Scientist: The target is a DUF5655 domain-containing protein from an unclassified Microbacterium: MDQEPTVEQYLDGKSPEVVALYDRFIELAEGCGPFIYSVNKSAITIKGTRRGFAGVVPGDDHLRGYLDLTRAIGADPRIQRSAPYESRLFVNYFRVTSLDEMDDTFAQWLAEAYEVGRGAHLAGPKQR
The starting antibody Fv, numbered sequentially along each chain: VH: EVQLQQSGAELVKAGASVKLSCPASGLTITGRYMHWVKQRPEQGLEWIGRISADSGNTKFDPKFQGKATITADTSSNTAYLQLSSLTSEDTAVYYCARGGTYYPYYWGQGTTLTVSS VL: DIQMTQSSSSFSVSLGDRVTITCKATEDLSKLLAWYQQKPGSAPRLLISGASFLQTGVPSRFSGSGSGKDYTLSITSLQTEDVATYYCQQARKEPPTFGGGTKLEIK

In silico complex, binder last:
Amino acid sequence: MDQEPTVEQYLDGKSPEVVALYDRFIELAEGCGPFIYSVNKSAITIKGTRRGFAGVVPGDDHLRGYLDLTRAIGADPRIQRSAPYESRLFVNYFRVTSLDEMDDTFAQWLAEAYEVGRGAHLAGPKQR
Amino acid sequence: EVQLQQSGAELVKAGASVKLSCPASGLTITGRYMHWVKQRPEQGLEWIGRISADSGNTKFDPKFQGKATITADTSSNTAYLQLSSLTSEDTAVYYCARGGTYYPYYWGQGTTLTVSS
Amino acid sequence: DIQMTQSSSSFSVSLGDRVTITCKATEDLSKLLAWYQQKPGSAPRLLISGASFLQTGVPSRFSGSGSGKDYTLSITSLQTEDVATYYCQQARKEPPTFGGGTKLEIK
Repeated sequence: MDQEPTVEQYLDGKSPEVVALYDRFIELAEGCGPFIYSVNKSAITIKGTRRGFAGVVPGDDHLRGYLDLTRAIGADPRIQRSAPYESRLFVNYFRVTSLDEMDDTFAQWLAEAYEVGRGAHLAGPKQR
Repeated sequence: EVQLQQSGAELVKAGASVKLSCPASGLTITGRYMHWVKQRPEQGLEWIGRISADSGNTKFDPKFQGKATITADTSSNTAYLQLSSLTSEDTAVYYCARGGTYYPYYWGQGTTLTVSS
Repeated sequence: DIQMTQSSSSFSVSLGDRVTITCKATEDLSKLLAWYQQKPGSAPRLLISGASFLQTGVPSRFSGSGSGKDYTLSITSLQTEDVATYYCQQARKEPPTFGGGTKLEIK
């Protein structure tokens, strides 16, 4: 039986600095409201009441991940790329190496993603 | 809102064991760690250990190995601290807290344990 | 274990004062340090994580700074509700350890 990985397995062997990046990310996510974990081989993903909205993968010296928004995040050194995703969303890939990078702007991005997790993007008019 | 509603004060004889409970509401105990911290007036705050409710894995300050056992029950959303072979040194307030890997940030109100001879 | 020292166990302060509380570690923390406020009869409350990141709902008169082994918590324009004991806690190595606390008392 294939077992999905655990958060502990993702963090195993990671430096305290990387663990702190992960913990900060989750603190910001918890500030948005309730969510559940869906940990798989691709990422530690988090899901709102309607769908997943973000995921993270701890690296050796960084935290990388993605945020599902209704827009592409503009130029910012923390954003590696953005791509259309499903009919109404963009996946925005990020990489951070310090706690300072998870600032109020990052928290706003995560709050936007959380609203996608609640399905807020489905309430608006469809683009034709 | 997050609440950690710790069990009430305990008066227990030296040599006995006690099990303190920390039911959580507003957040599930899974996904993060549940920590236990001891506080005595002149000794300050001492981290006892933590549990991951997802895996059941625990970590302890070596000073509490053999003294403390930490468990969690995800079905009741409750963490527990059991203290064995109680002595007067165990008289303290015990806090549970939900937090990240290395520090707690949502704290319960504390449970006062008094160990009588 | 990393030992945490708060050199002053108490300060006498006046309302409106700027108050600075210090915390020293035996090892480099890489800013992995938290500050807690504890009022009598209550649990500690997390004020600051990561040396400088103010928690939601904490007044902006609180700030944290520092690096390496030396950290400070500052309160500008002290208010009556700030009378409490303040603890630092290192989050760099297991076991996490606390400073001995610094109690603020009104003159």

Colleague: All structures and binding effects here are computed predictions, not experimental findings.

Scientist: With H: and L: marking the binder's heavy and light chains, and target residues unprefixed, would H:T101A plus H:Y102I in CDR-H3 alter binding?

Colleague: No, essentially no difference is predicted. The alanine keeps threonine's backbone hydrogen bond to D23 but stops packing against V19. The isoleucine rests on A20, where tyrosine covered P16 and V19. Other contacts shift, including a new H:R32 salt bridge to E30, which may compensate. We keep the starting design.

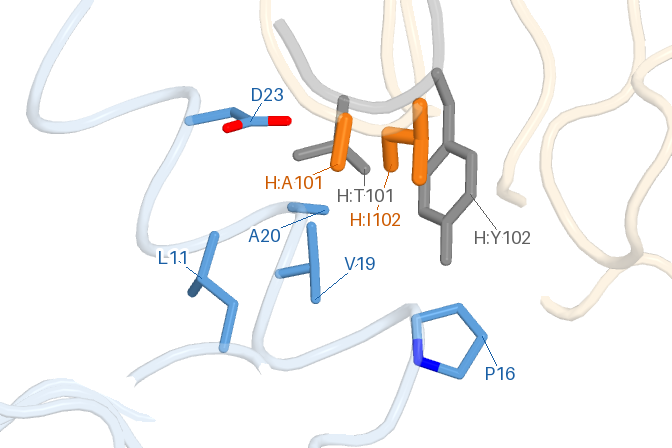
H:T101A and H:Y102I near P16, V19, A20 and D23, with old side chains gray, new ones orange and target residues blue. In every panel, a dashed line is a polar contact in that particular model; a bond that most other predictions lack is treated as absent in the text.

Scientist: What's the verdict on H:S55G in CDR-H2?

Colleague: Indifferent: no real change in predicted binding. Serine only grazes E8 and glycine makes no lasting contact, so there seems little to lose. Serine stays.

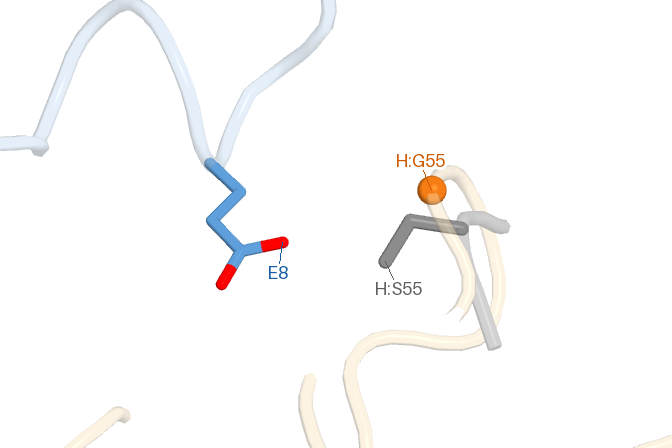
H:S55G beside target E8.

Scientist: How does H:G31W with H:R32W, in CDR-H1, affect affinity?

Colleague: It probably lowers it greatly, and we drop the pair. Originally, the glycine backbone hydrogen-bonds to Y37 on a target strand, while arginine packs against helical D23 and I26 and forms a salt bridge with D23. The variant cannot be placed reliably, so crowding and lost charge are only possible explanations.

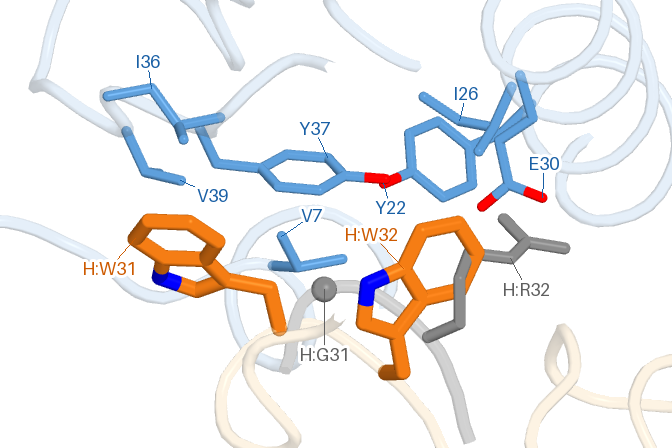
H:G31W and H:R32W near Y22, I26, E30 and Y37.

Scientist: Classify H:G31L with H:R32N: enhancing, reducing or neutral?

Colleague: Affinity-reducing, by prediction, so it is set aside. Leucine nestles against I26, F35 and Y37, and the backbone hydrogen bond switches from Y37 to Y22. Asparagine hydrogen-bonds to D23 but gives up the salt bridge and I26 packing. Losing the charge may outweigh the added contact, though neither change is isolated.

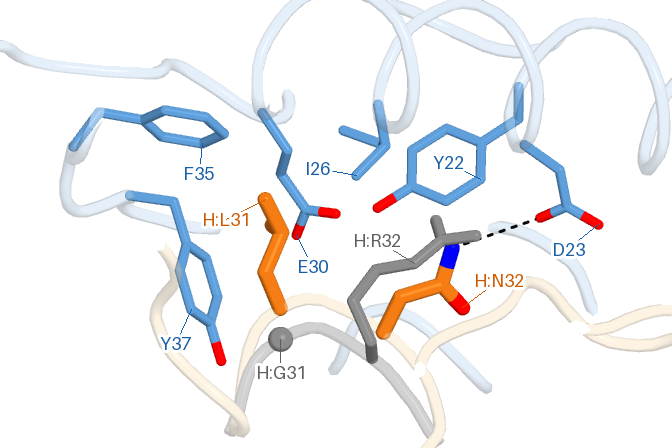
H:G31L and H:R32N among Y22, D23, I26, F35 and Y37.

Scientist: Would H:Y105H in CDR-H3 be a step backward?

Colleague: No, a predicted step forward, and it becomes the best design so far. Both rings pack against E27, and the H:G31 bond to Y37 disappears, so the contacts don't explain the gain. A smaller ring that can carry positive charge may suit this acidic stretch of helix.

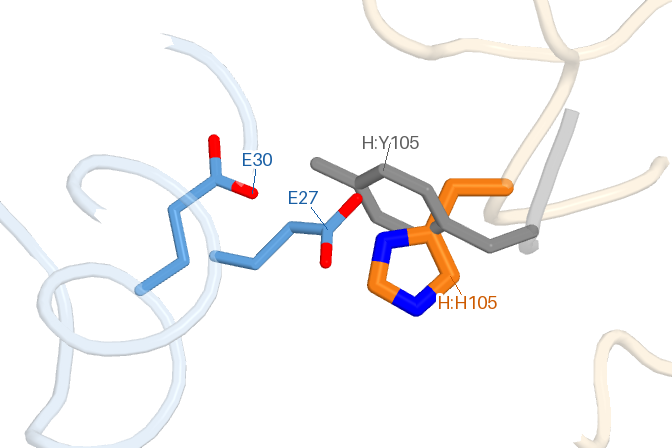
H:Y105H beside E27 and E30.

Scientist: Would H:R32Y plus H:Y103D bind any differently from that design?

Colleague: Yes, more weakly in the model, so neither is kept. At H:32, tyrosine packs against I26, E30 and Y37 and hydrogen-bonds to E30, but arginine's salt bridges to D23 and E30 are gone. H:Y103 had packed against and hydrogen-bonded to E27; aspartate instead puts negative charge near D23. Either change could hurt on such an acidic surface.

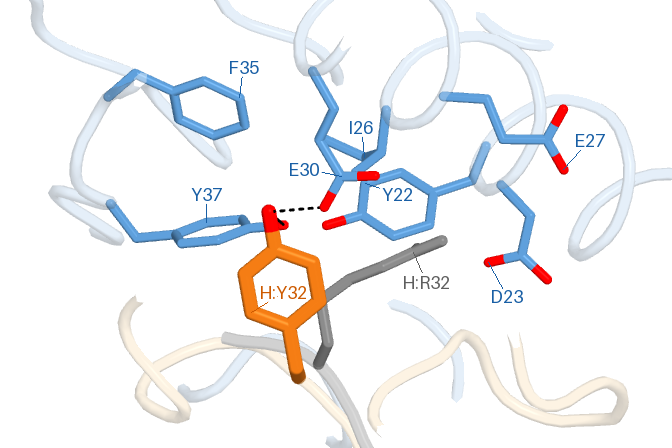
H:R32Y near D23, I26, E30 and Y37.

Scientist: And the verdict on H:Y33F in CDR-H1?

Colleague: Indifferent: predicted binding holds level. Tyrosine merely brushes E8, and phenylalanine has no stable contact, suggesting the hydroxyl adds little. We retain tyrosine.

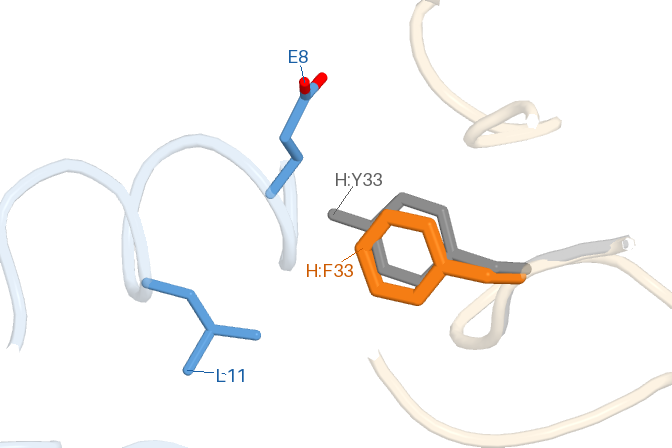
H:Y33F near E8 and L11.

Scientist: What does H:N57T in CDR-H2 do to affinity?

Colleague: It probably leaves it unchanged. Threonine still packs against E8 but lacks asparagine's hydrogen bond to it. H:Y103 also loses E27, while new hydrogen bonds to Y37 and D23 may balance things. Asparagine remains.

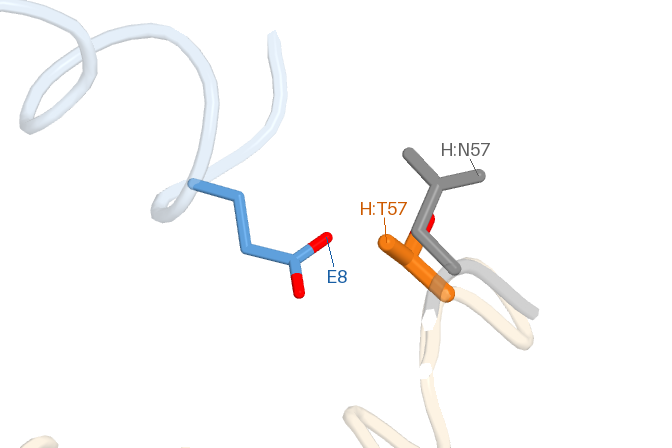
H:N57T beside E8.

Scientist: How would you classify H:Y33S with H:Y103G?

Colleague: As affinity-reducing in the predictions, and the pair is discarded. Neither new residue holds on to the target. H:Y33 had little contact to lose, whereas H:Y103 supplied packing and a hydrogen bond at E27. That makes H:Y103G the likelier cause, though removing either ring could also unsettle the loops.

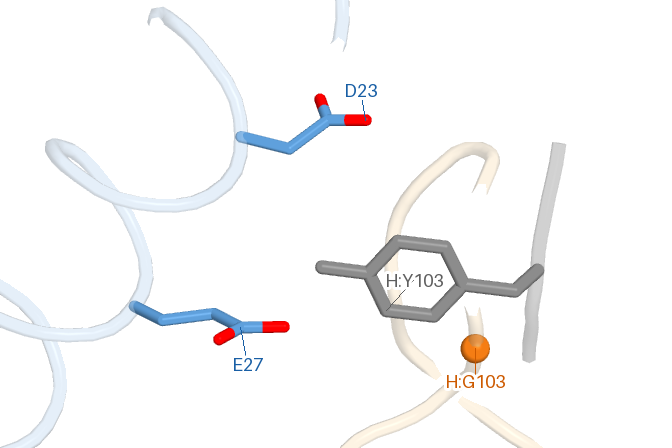
H:Y103G near D23 and E27.

Scientist: Is H:T30A in CDR-H1 a step backward?

Colleague: No, the prediction is more like standing still. Threonine and alanine both just skim Y37, so this side chain appears peripheral. The change isn't adopted.

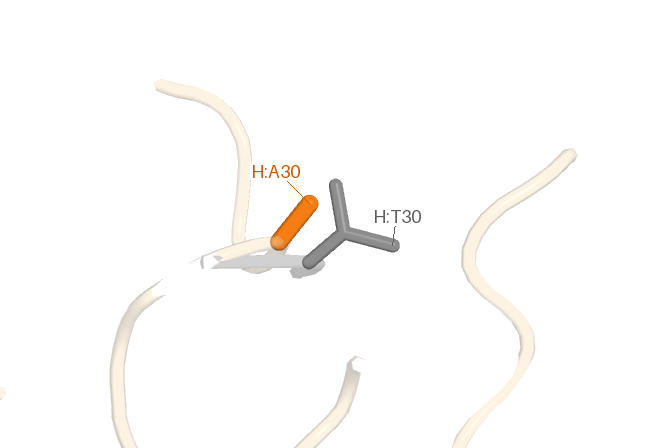
H:T30A, with no target residue close enough to draw.

Scientist: Would H:G31N make any difference to binding?

Colleague: Yes, it is predicted to bind more strongly, making it the best design so far. Glycine sits only loosely by V7, Y22 and Y37; asparagine packs against V7 and Y37. Elsewhere, H:S52 gains a hydrogen bond to E8 and L:S49 one to E27, while L:S30 loses its bond to E17. A modest side chain seems to fill spare room. Leucine and tryptophan came only alongside the loss of H:R32, so their own effects remain unknown.

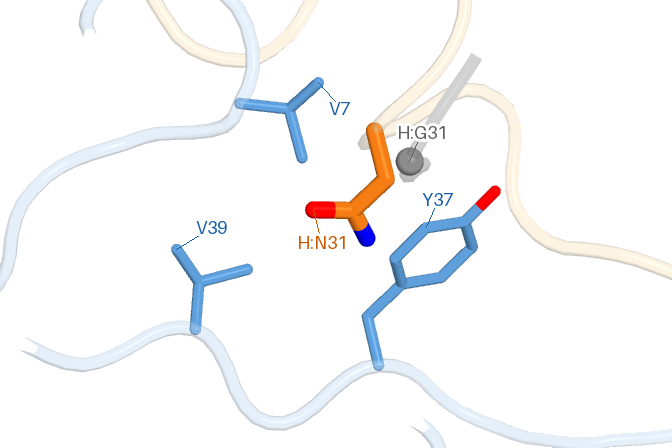
H:G31N near V7, Y37 and V39.

Scientist: What's the verdict on H:S52A in CDR-H2?

Colleague: Indifferent, with no real shift in expected affinity. Serine's hydrogen bond to E8 gives way to alanine packing against the same residue, so that bond looks dispensable on its own. We stay with serine.

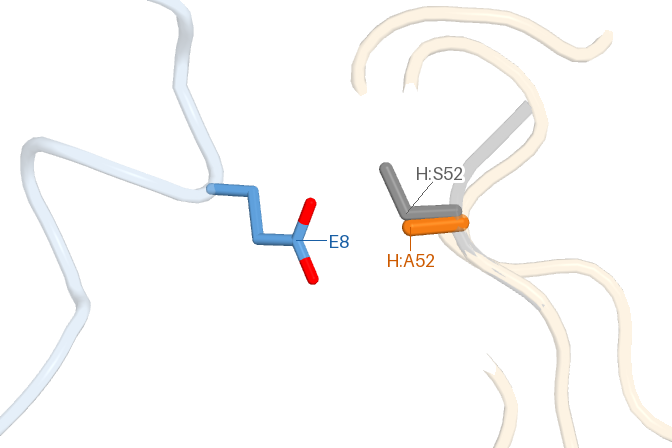
H:S52A beside E8.

Scientist: How does H:T101Y affect affinity?

Colleague: It probably stays about the same. Threonine now makes only glancing contact with L11, V19 and D23. Tyrosine packs against V19 and forms a backbone hydrogen bond to D23, yet these bring no clear benefit. Together with the earlier alanine, this suggests a tolerant position. Threonine is kept.

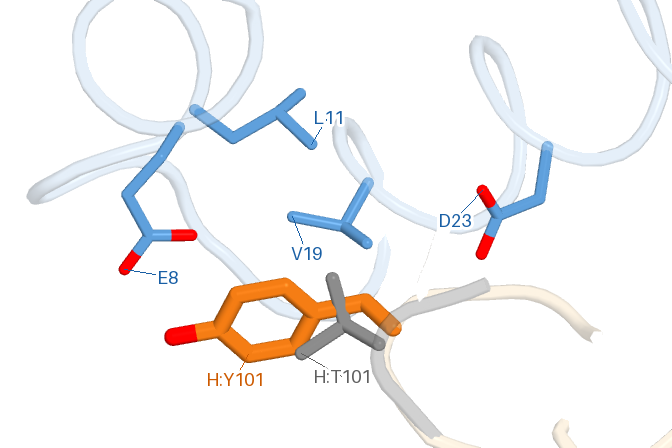
H:T101Y near L11, V19 and D23.

Scientist: Classify L:R92K with L:E94L, in CDR-L3.

Colleague: Affinity-enhancing in the model, and both are carried forward. Arginine's salt bridge to E17 is replaced by lysine packing against P16, while L:S30 and L:L32 gain contacts with E17. Neither residue at L:94 steadily touches the target, though removing a negative charge might help against an acidic partner. The credit can't be assigned to either alone.

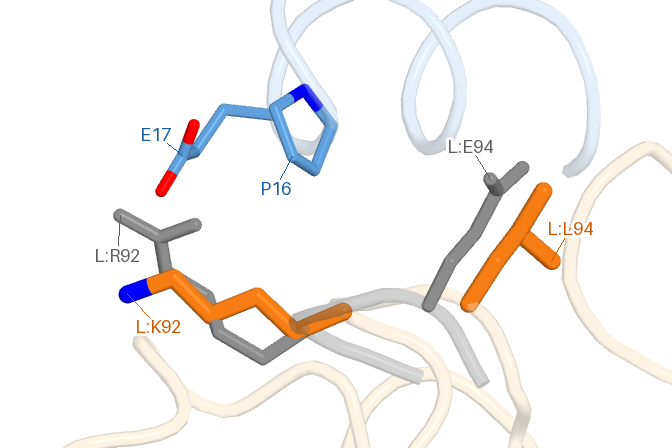
L:R92K and L:E94L, with target P16 and E17.

Scientist: Which design is best overall?

Colleague: The one combining H:Y105H, H:G31N, L:R92K and L:E94L. It is predicted to bind far better than the start, with a confidently modelled interface: VH: EVQLQQSGAELVKAGASVKLSCPASGLTITNRYMHWVKQRPEQGLEWIGRISADSGNTKFDPKFQGKATITADTSSNTAYLQLSSLTSEDTAVYYCARGGTYYPHYWGQGTTLTVSS VL: DIQMTQSSSSFSVSLGDRVTITCKATEDLSKLLAWYQQKPGSAPRLLISGASFLQTGVPSRFSGSGSGKDYTLSITSLQTEDVATYYCQQAKKLPPTFGGGTKLEIK

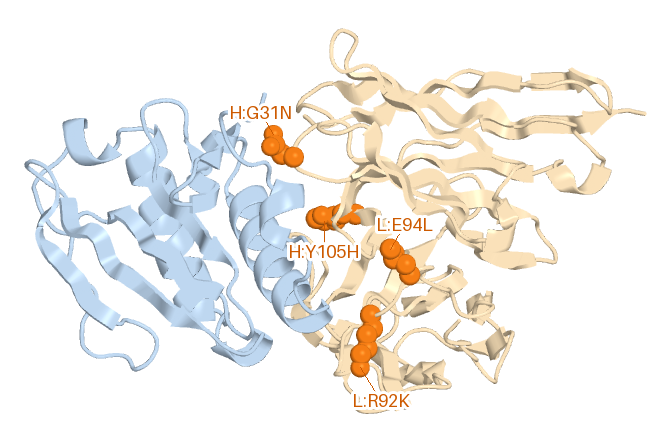
The final complex, with the target pale blue, the binder pale orange and the changed side chains as orange spheres.

Scientist: So what does this target want from a binder?

Colleague: The predictions favor positive and hydrogen-bonding groups along its acidic helix. H:R32 bridges D23 and E30, H:R98 also pairs with E30, and H:Y103, H:H105 and L:S49 gather around E27. They also favor a modest side chain at H:31 against Y37, with asparagine beating glycine.

Further packing comes from H:Y102, L:L32 and L:K92 around P16, and from L:F53 against R24 and L99. Small polar residues meet E8 and E17, though H:52, H:55 and H:57 each tolerate losing their hydrogen-bonding group.

The predictions argue against replacing H:R32 or H:Y103, putting negative charge near D23, or placing tryptophans at both H:31 and H:32, with the caveat that all this evidence comes from paired changes.